User: The target is a bacterial protein of glycoside hydrolase family 13, or possibly one domain of it.

Target sequence: MDKLQLNGNGKGRYSAKSMAKPINFLCIAPEAQEVCVIGDFNEWNGNSHAMNRQFDGSWSTQIDLPHGHHRYQFLIDGKPSLDPSANGVVRNEQNQRVSLIAVS

Starting antibody Fv: VH: EVQLVQSGAEVKKPGASVKVSCKASGYNFYQFIMHWVRQAPGQGLEWIGGIDLVKGETFYRRKFQGRVTMTADTSTSTVYMELSSLRSEDTAVYYCARSETVPWDFDYWGQGTLVTVSS VL: DVQVTQSPSSLSASVGDRVTITCRSSESVRDEYDQDVLSWYLHKPGKAPQLLIYEASFRASGVPDRFSGSGSGTDFTLTISSLQPEDFATYYCQQSLKRTATFGQGTKVEIK

What is the site like?

Advisor: It combines hydrophobic strand residues, including I28, V89 and L100, with a loop around P84 and S85 and two arginines, R91 and R97. The structures are computed, not measured, so every effect on binding is a prediction too. Antibody residues carry HC or LC for heavy or light chain, numbered sequentially along each; unprefixed residues are the target's.

User: Is HC Q31L + LC Q35W favourable or unfavourable for binding?

Advisor: Strongly unfavourable in the prediction. HC Q31 hydrogen-bonds to S81 and the L82 backbone, and LC Q35 to the V89 backbone. Hydrophobic replacements probably forfeit these bonds, though the variant has no reliable pose to show it. The starting design remains the incumbent, the best so far.

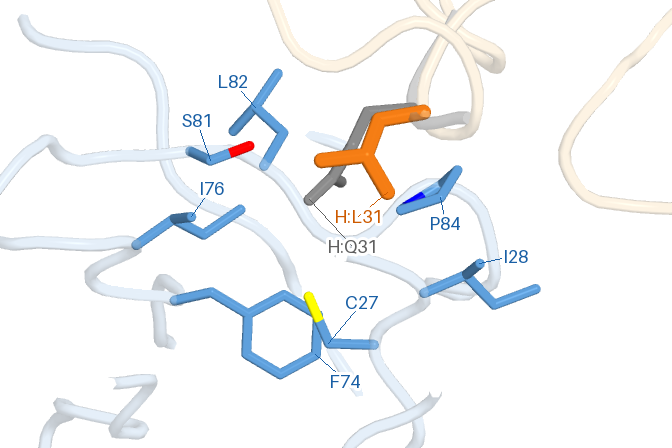
HC Q31L overlaid on the starting pose near S81 and L82, with the old side chain gray, the new one orange and target residues blue. These views use one predicted model apiece and draw its polar contacts as dashes; the text follows the consensus of the predictions, so the two can differ.

User: Is HC Y30M + HC T101W an improvement or a regression?

Advisor: A large predicted regression. HC Y30 rests against I28 and P30, while HC T101 touches P84 and bonds to its backbone. The variant cannot be placed confidently; tryptophan may be too bulky beside that loop.

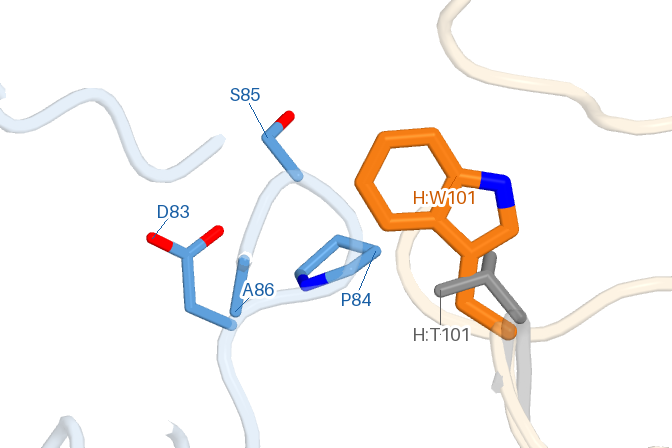
HC T101W overlaid on the starting pose near P84 and S85.

User: Does HC Y30F + LC F58Y make binding stronger or weaker?

Advisor: Weaker, as modelled. One ring loses a hydroxyl beside I28 and P30, and the other gains one beside R91 and N95. The new pose is uncertain, and the old contacts do not explain why such conservative changes hurt.

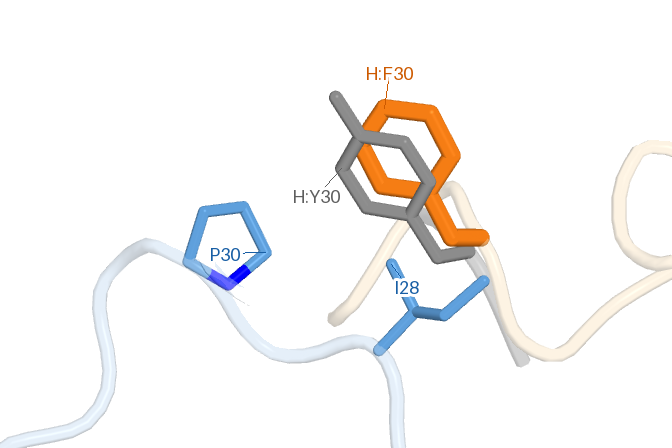
HC Y30F beside I28 and P30.

User: Is HC Y30L + HC Q31L favourable or unfavourable?

Advisor: Predicted to be very unfavourable, with no dependable pose. The leucines remove both the ring against I28 and P30 and the amide that bonds to S81 and L82. Either loss could matter.

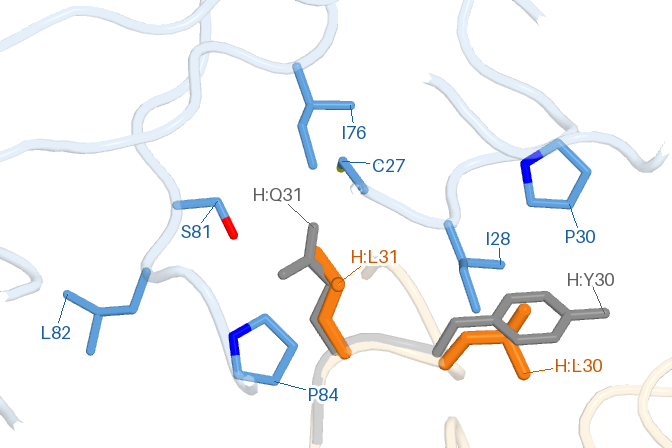
HC Y30L + HC Q31L overlaid on the starting pose near I28, P30 and S81.

User: Does HC Y30L + HC D105G improve on the incumbent or regress?

Advisor: It regresses sharply in the prediction, and its placement is unresolved. Besides losing the ring, it gives up the salt bridge from HC D105 to R97. Glycine may also loosen CDR-H3.

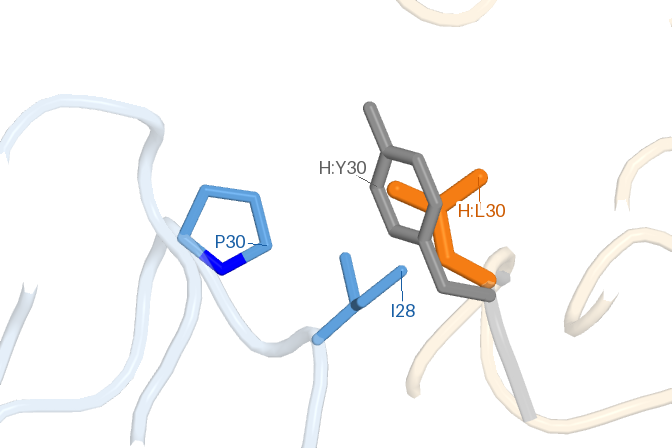
HC Y30L overlaid on the starting pose near I28 and P30.

User: Stronger or weaker with LC Y33F + LC F58K?

Advisor: Much weaker predicted binding. LC Y33 lies against N87, G88 and L100 and bonds to the N87 backbone, which phenylalanine's side chain cannot do. Lysine puts positive charge where LC F58 meets R91, so repulsion is plausible, although no trustworthy pose emerges.

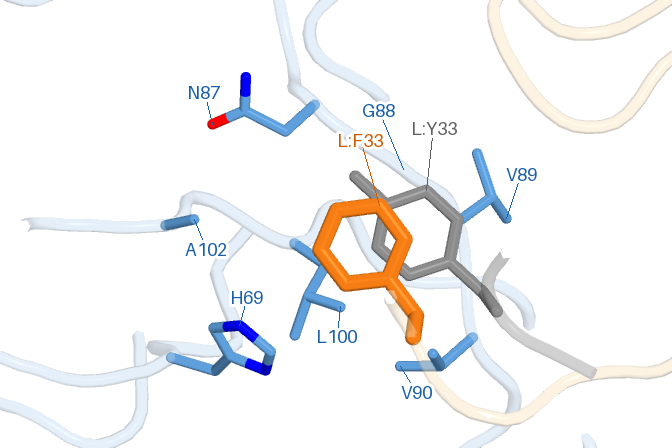
LC Y33F near H69, N87, G88 and L100.

User: Is LC Y33F + LC F58L favourable or unfavourable?

Advisor: Unfavourable, as computed, and again without a settled pose. The same hydroxyl disappears, and leucine replaces the ring against R91 and N95. The setback is smaller than with lysine, consistent with positive charge being unwelcome beside R91.

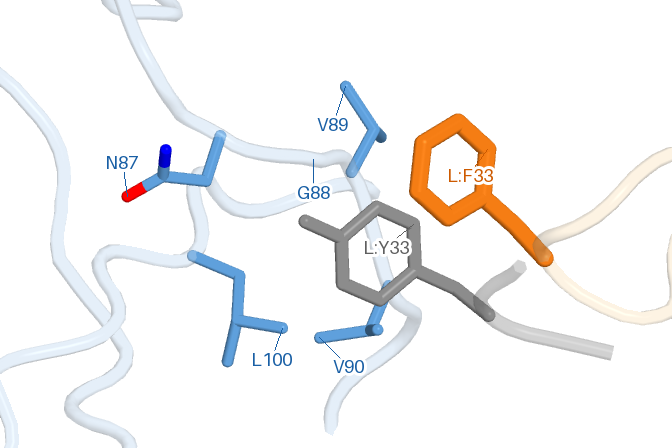
LC Y33F near N87, V90 and L100.

User: Is HC Y30F + HC W104I an improvement or a regression?

Advisor: A predicted improvement, making this the incumbent. HC F30 keeps the I28 contact, while neither residue at HC 104 steadily touches the target. Elsewhere, HC Q31 reaches I76, HC D52 bonds to S85 and HC V54 meets L26, as some packing on A29 and P84 disappears. Isoleucine may reshape CDR-H3 and shift the fit, but neither mutation is tested alone.

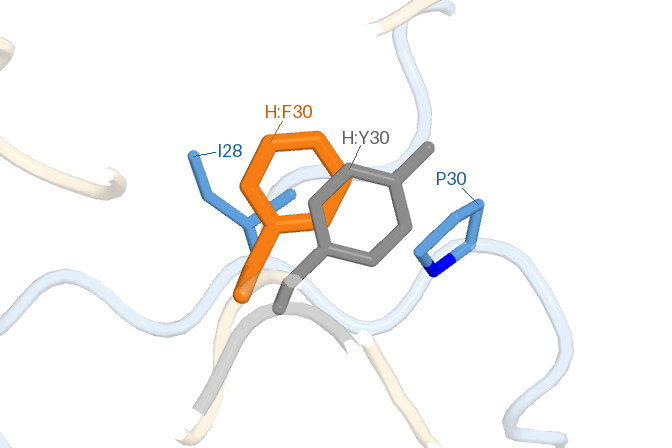
HC Y30F with I28 and P30.

User: Stronger or weaker with HC Q31Y + LC F58K?

Advisor: Expected to be far weaker. HC Q31 fits against I76 and bonds to S81, where tyrosine may be too large. Lysine again replaces a ring beside positively charged R91. Without a reliable pose, both explanations are inferences.

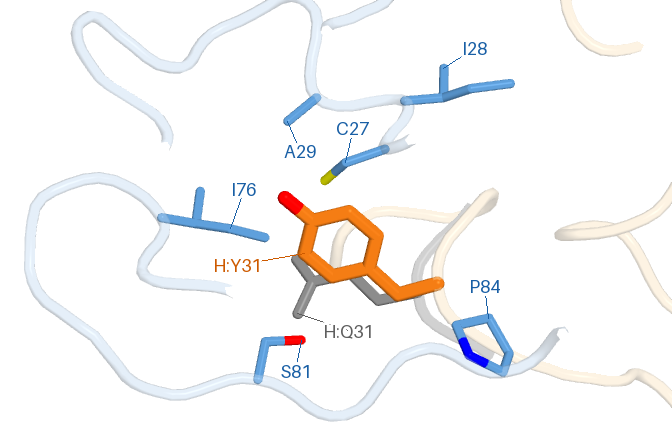
HC Q31Y overlaid on the earlier pose near I76 and S81.

User: Is HC F30D + HC V54M favourable or unfavourable?

Advisor: Heavily unfavourable in the model, leaving the new contacts unknown. HC F30 and HC V54 together cover L26 and I28. Aspartate brings charge to this hydrophobic patch, and the longer methionine may crowd it.

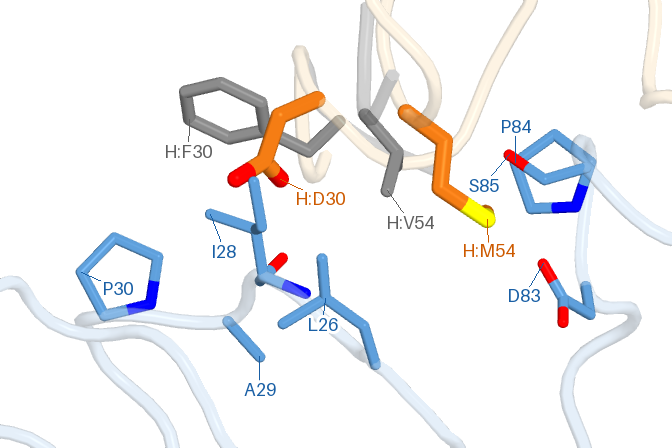
HC F30D + HC V54M overlaid on the earlier pose near L26 and I28.

User: Does HC P103N + LC F58Y improve binding or set it back?

Advisor: It improves predicted binding, and both mutations carry forward. HC N103 touches V89 as the proline does. LC Y58 keeps a ring against R91 and adds a hydrogen bond to N95. That bond may help, but the same mutation fares worse in its earlier pairing, so context seems to matter.

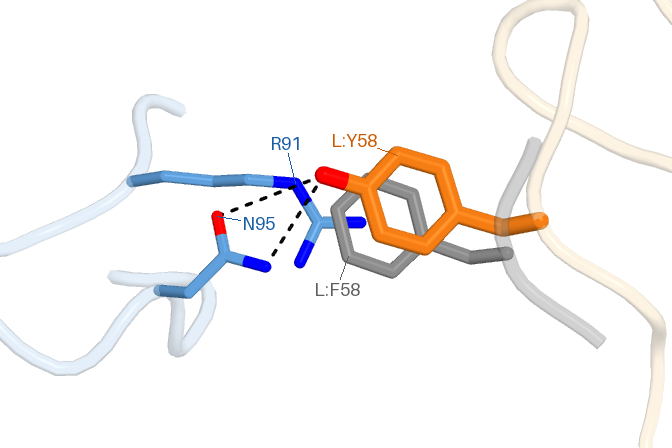
LC F58Y beside R91 and N95.

User: Stronger or weaker with HC I33V + HC T101N?

Advisor: Weaker, by prediction. HC I33 sits against P84, which the shorter valine hardly reaches. HC N101 retains threonine's V89 contact and adds L82, so the lost P84 packing is a plausible cost.

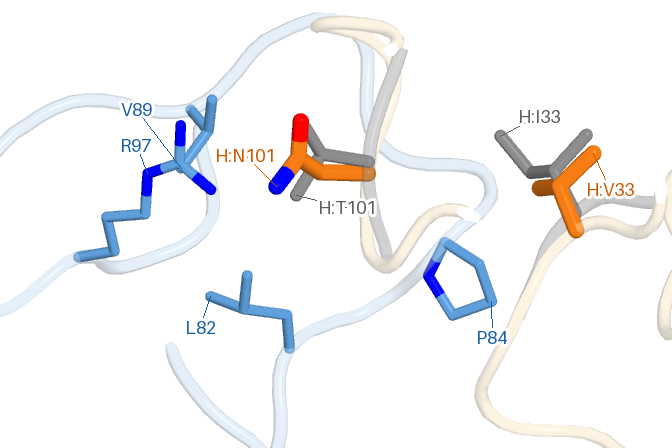
HC I33V + HC T101N near L82, P84 and V89.

User: Is HC Q31S + LC Q35F favourable or unfavourable?

Advisor: Computed to be unfavourable. HC S31 trades packing against I76 for a hydrogen bond to S81. LC F35 trades the V89 backbone bond for packing against V90 and R91. The new contacts apparently do not repay what the glutamines provide.

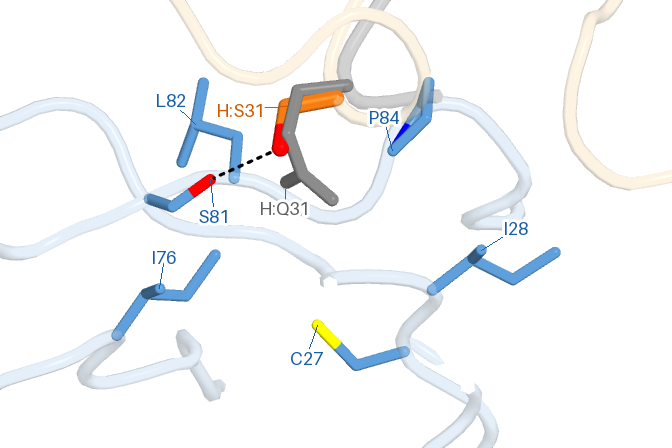
HC Q31S near I76, S81 and L82.

User: Is HC D52I + HC T101N an improvement or a regression?

Advisor: A large predicted improvement, and the new incumbent. HC I52 packs against S85 in place of aspartate's hydrogen bond, while HC N101 keeps the V89 contact. Since HC T101N also appears in a losing pair, isoleucine is the likelier contributor, perhaps by sparing the cost of burying a charge, but no variant isolates it.

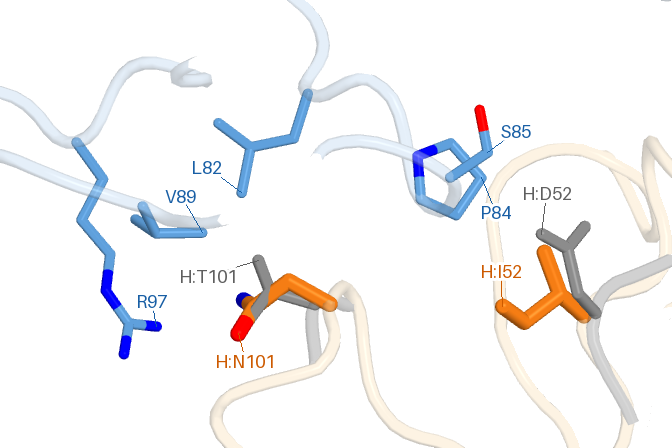
HC D52I + HC T101N near P84, S85 and V89.

User: Stronger or weaker with HC E100S + LC E55Y?

Advisor: Far weaker in the prediction, with no credible placement. LC E55 forms salt bridges with R91 and R97, which neutral tyrosine cannot replace. Serine probably also falls short of L82, where HC E100 rests.

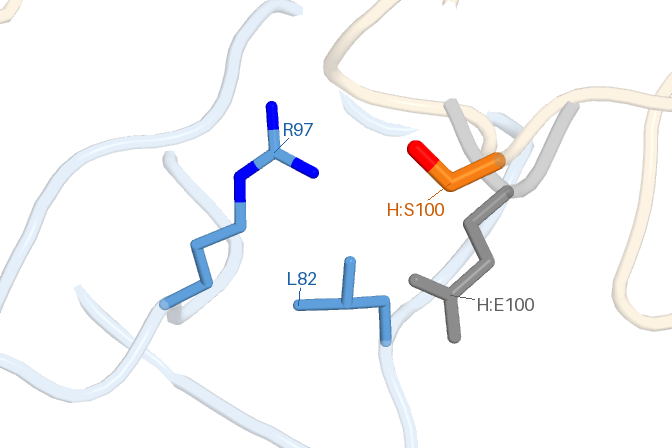
HC E100S overlaid on the earlier pose near L82 and R97.

User: Is HC I52L + LC Y54A favourable or unfavourable?

Advisor: Neither; the prediction looks neutral, so the incumbent stays. HC L52 touches P84 as well as S85, while alanine gives up most of LC Y54's contact with R97. LC Y58 loses a hydrogen bond it makes to R91 in the incumbent, but a new salt bridge from HC E100 to R97 and added packing on G88 and N95 may compensate.

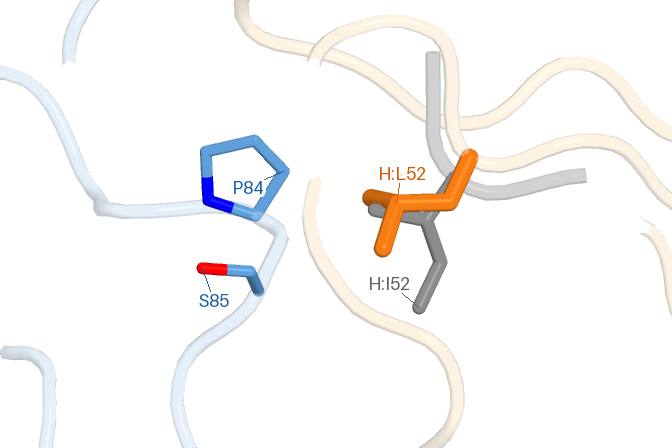
HC I52L beside P84 and S85.

User: Does HC N101H + LC Y33R improve on the incumbent or regress?

Advisor: It is predicted to regress. HC H101 keeps V89, adds packing on A86 and G88, and bonds to the A86 backbone. LC R33 keeps V90 and L100 and bonds to H69. However, HC I52 loses S85 and LC Y58 loses its R91 bond. With further packing gained elsewhere, the contacts do not clearly explain the result.

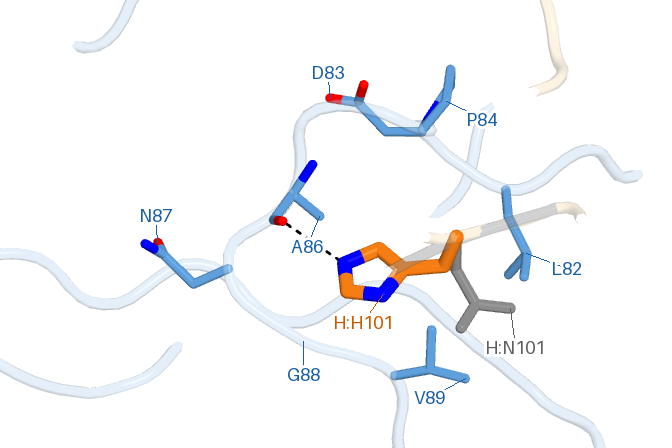
HC N101H near A86, G88 and V89.

User: Stronger or weaker with HC N101L + HC V102H?

Advisor: Much weaker, as modelled. HC L101 still meets V89. Where HC V102 only grazes the target, histidine bonds to the A86 backbone and presses against N87 and G88. These gains do not account for the drop; burying histidine or losing the polar asparagine may carry a cost.

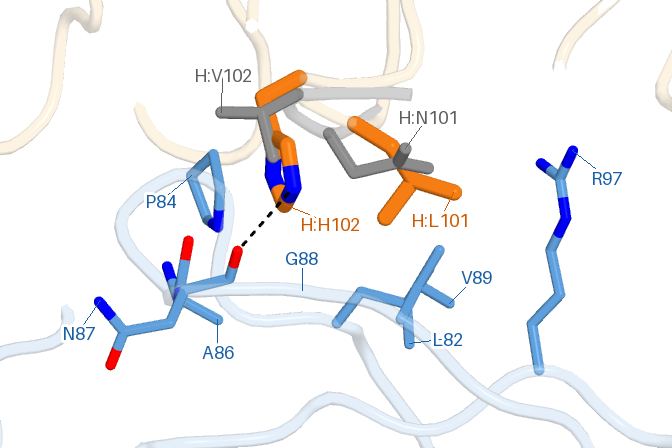
HC N101L + HC V102H near A86, N87, G88 and V89.

User: Which design is best overall, and what does this target want?

Advisor: The best carries HC Y30F + HC D52I + HC T101N + HC P103N + HC W104I + LC F58Y. It has a confidently modelled interface and is predicted to bind far better than the start.

Its sequence: VH: EVQLVQSGAEVKKPGASVKVSCKASGYNFFQFIMHWVRQAPGQGLEWIGGIILVKGETFYRRKFQGRVTMTADTSTSTVYMELSSLRSEDTAVYYCARSENVNIDFDYWGQGTLVTVSS VL: DVQVTQSPSSLSASVGDRVTITCRSSESVRDEYDQDVLSWYLHKPGKAPQLLIYEASYRASGVPDRFSGSGSGTDFTLTISSLQPEDFATYYCQQSLKRTATFGQGTKVEIK

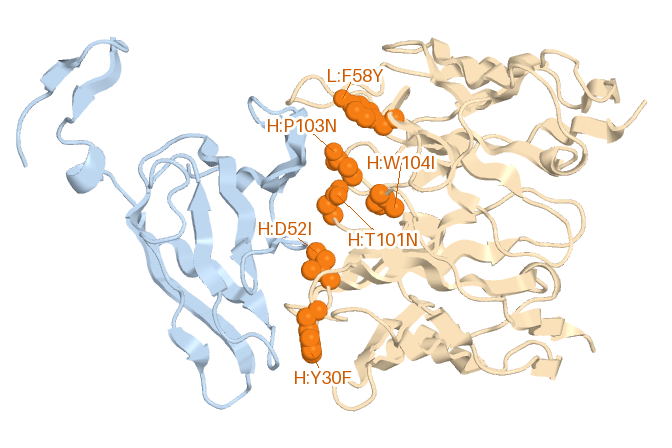
The whole final complex, with the target pale blue, the binder pale orange and side chains that differ from the start as orange spheres.

The predictions favour hydrophobic cover for L26 and I28, from a ring at HC 30 and valine at HC 54, and an aliphatic residue at HC 52 against S85. Around R91 and R97, they favour acids at LC 55 and HC 105 and an aromatic at LC 58; the ring at LC 54 seems more dispensable.

They also favour keeping the amides at HC 28, HC 31 and LC 35, which bond to the backbone of I28, L82 and V89, respectively. A small polar residue suits HC 101 beside V89, and tyrosine suits LC 33 over V90 and L100.

They argue against charge at HC 30, lysine at LC 58, removing those acids or glutamines, and added bulk at HC 101 and HC 102, even when it brings more contacts. Because every variant changes a pair of residues, each single-position preference remains an inference.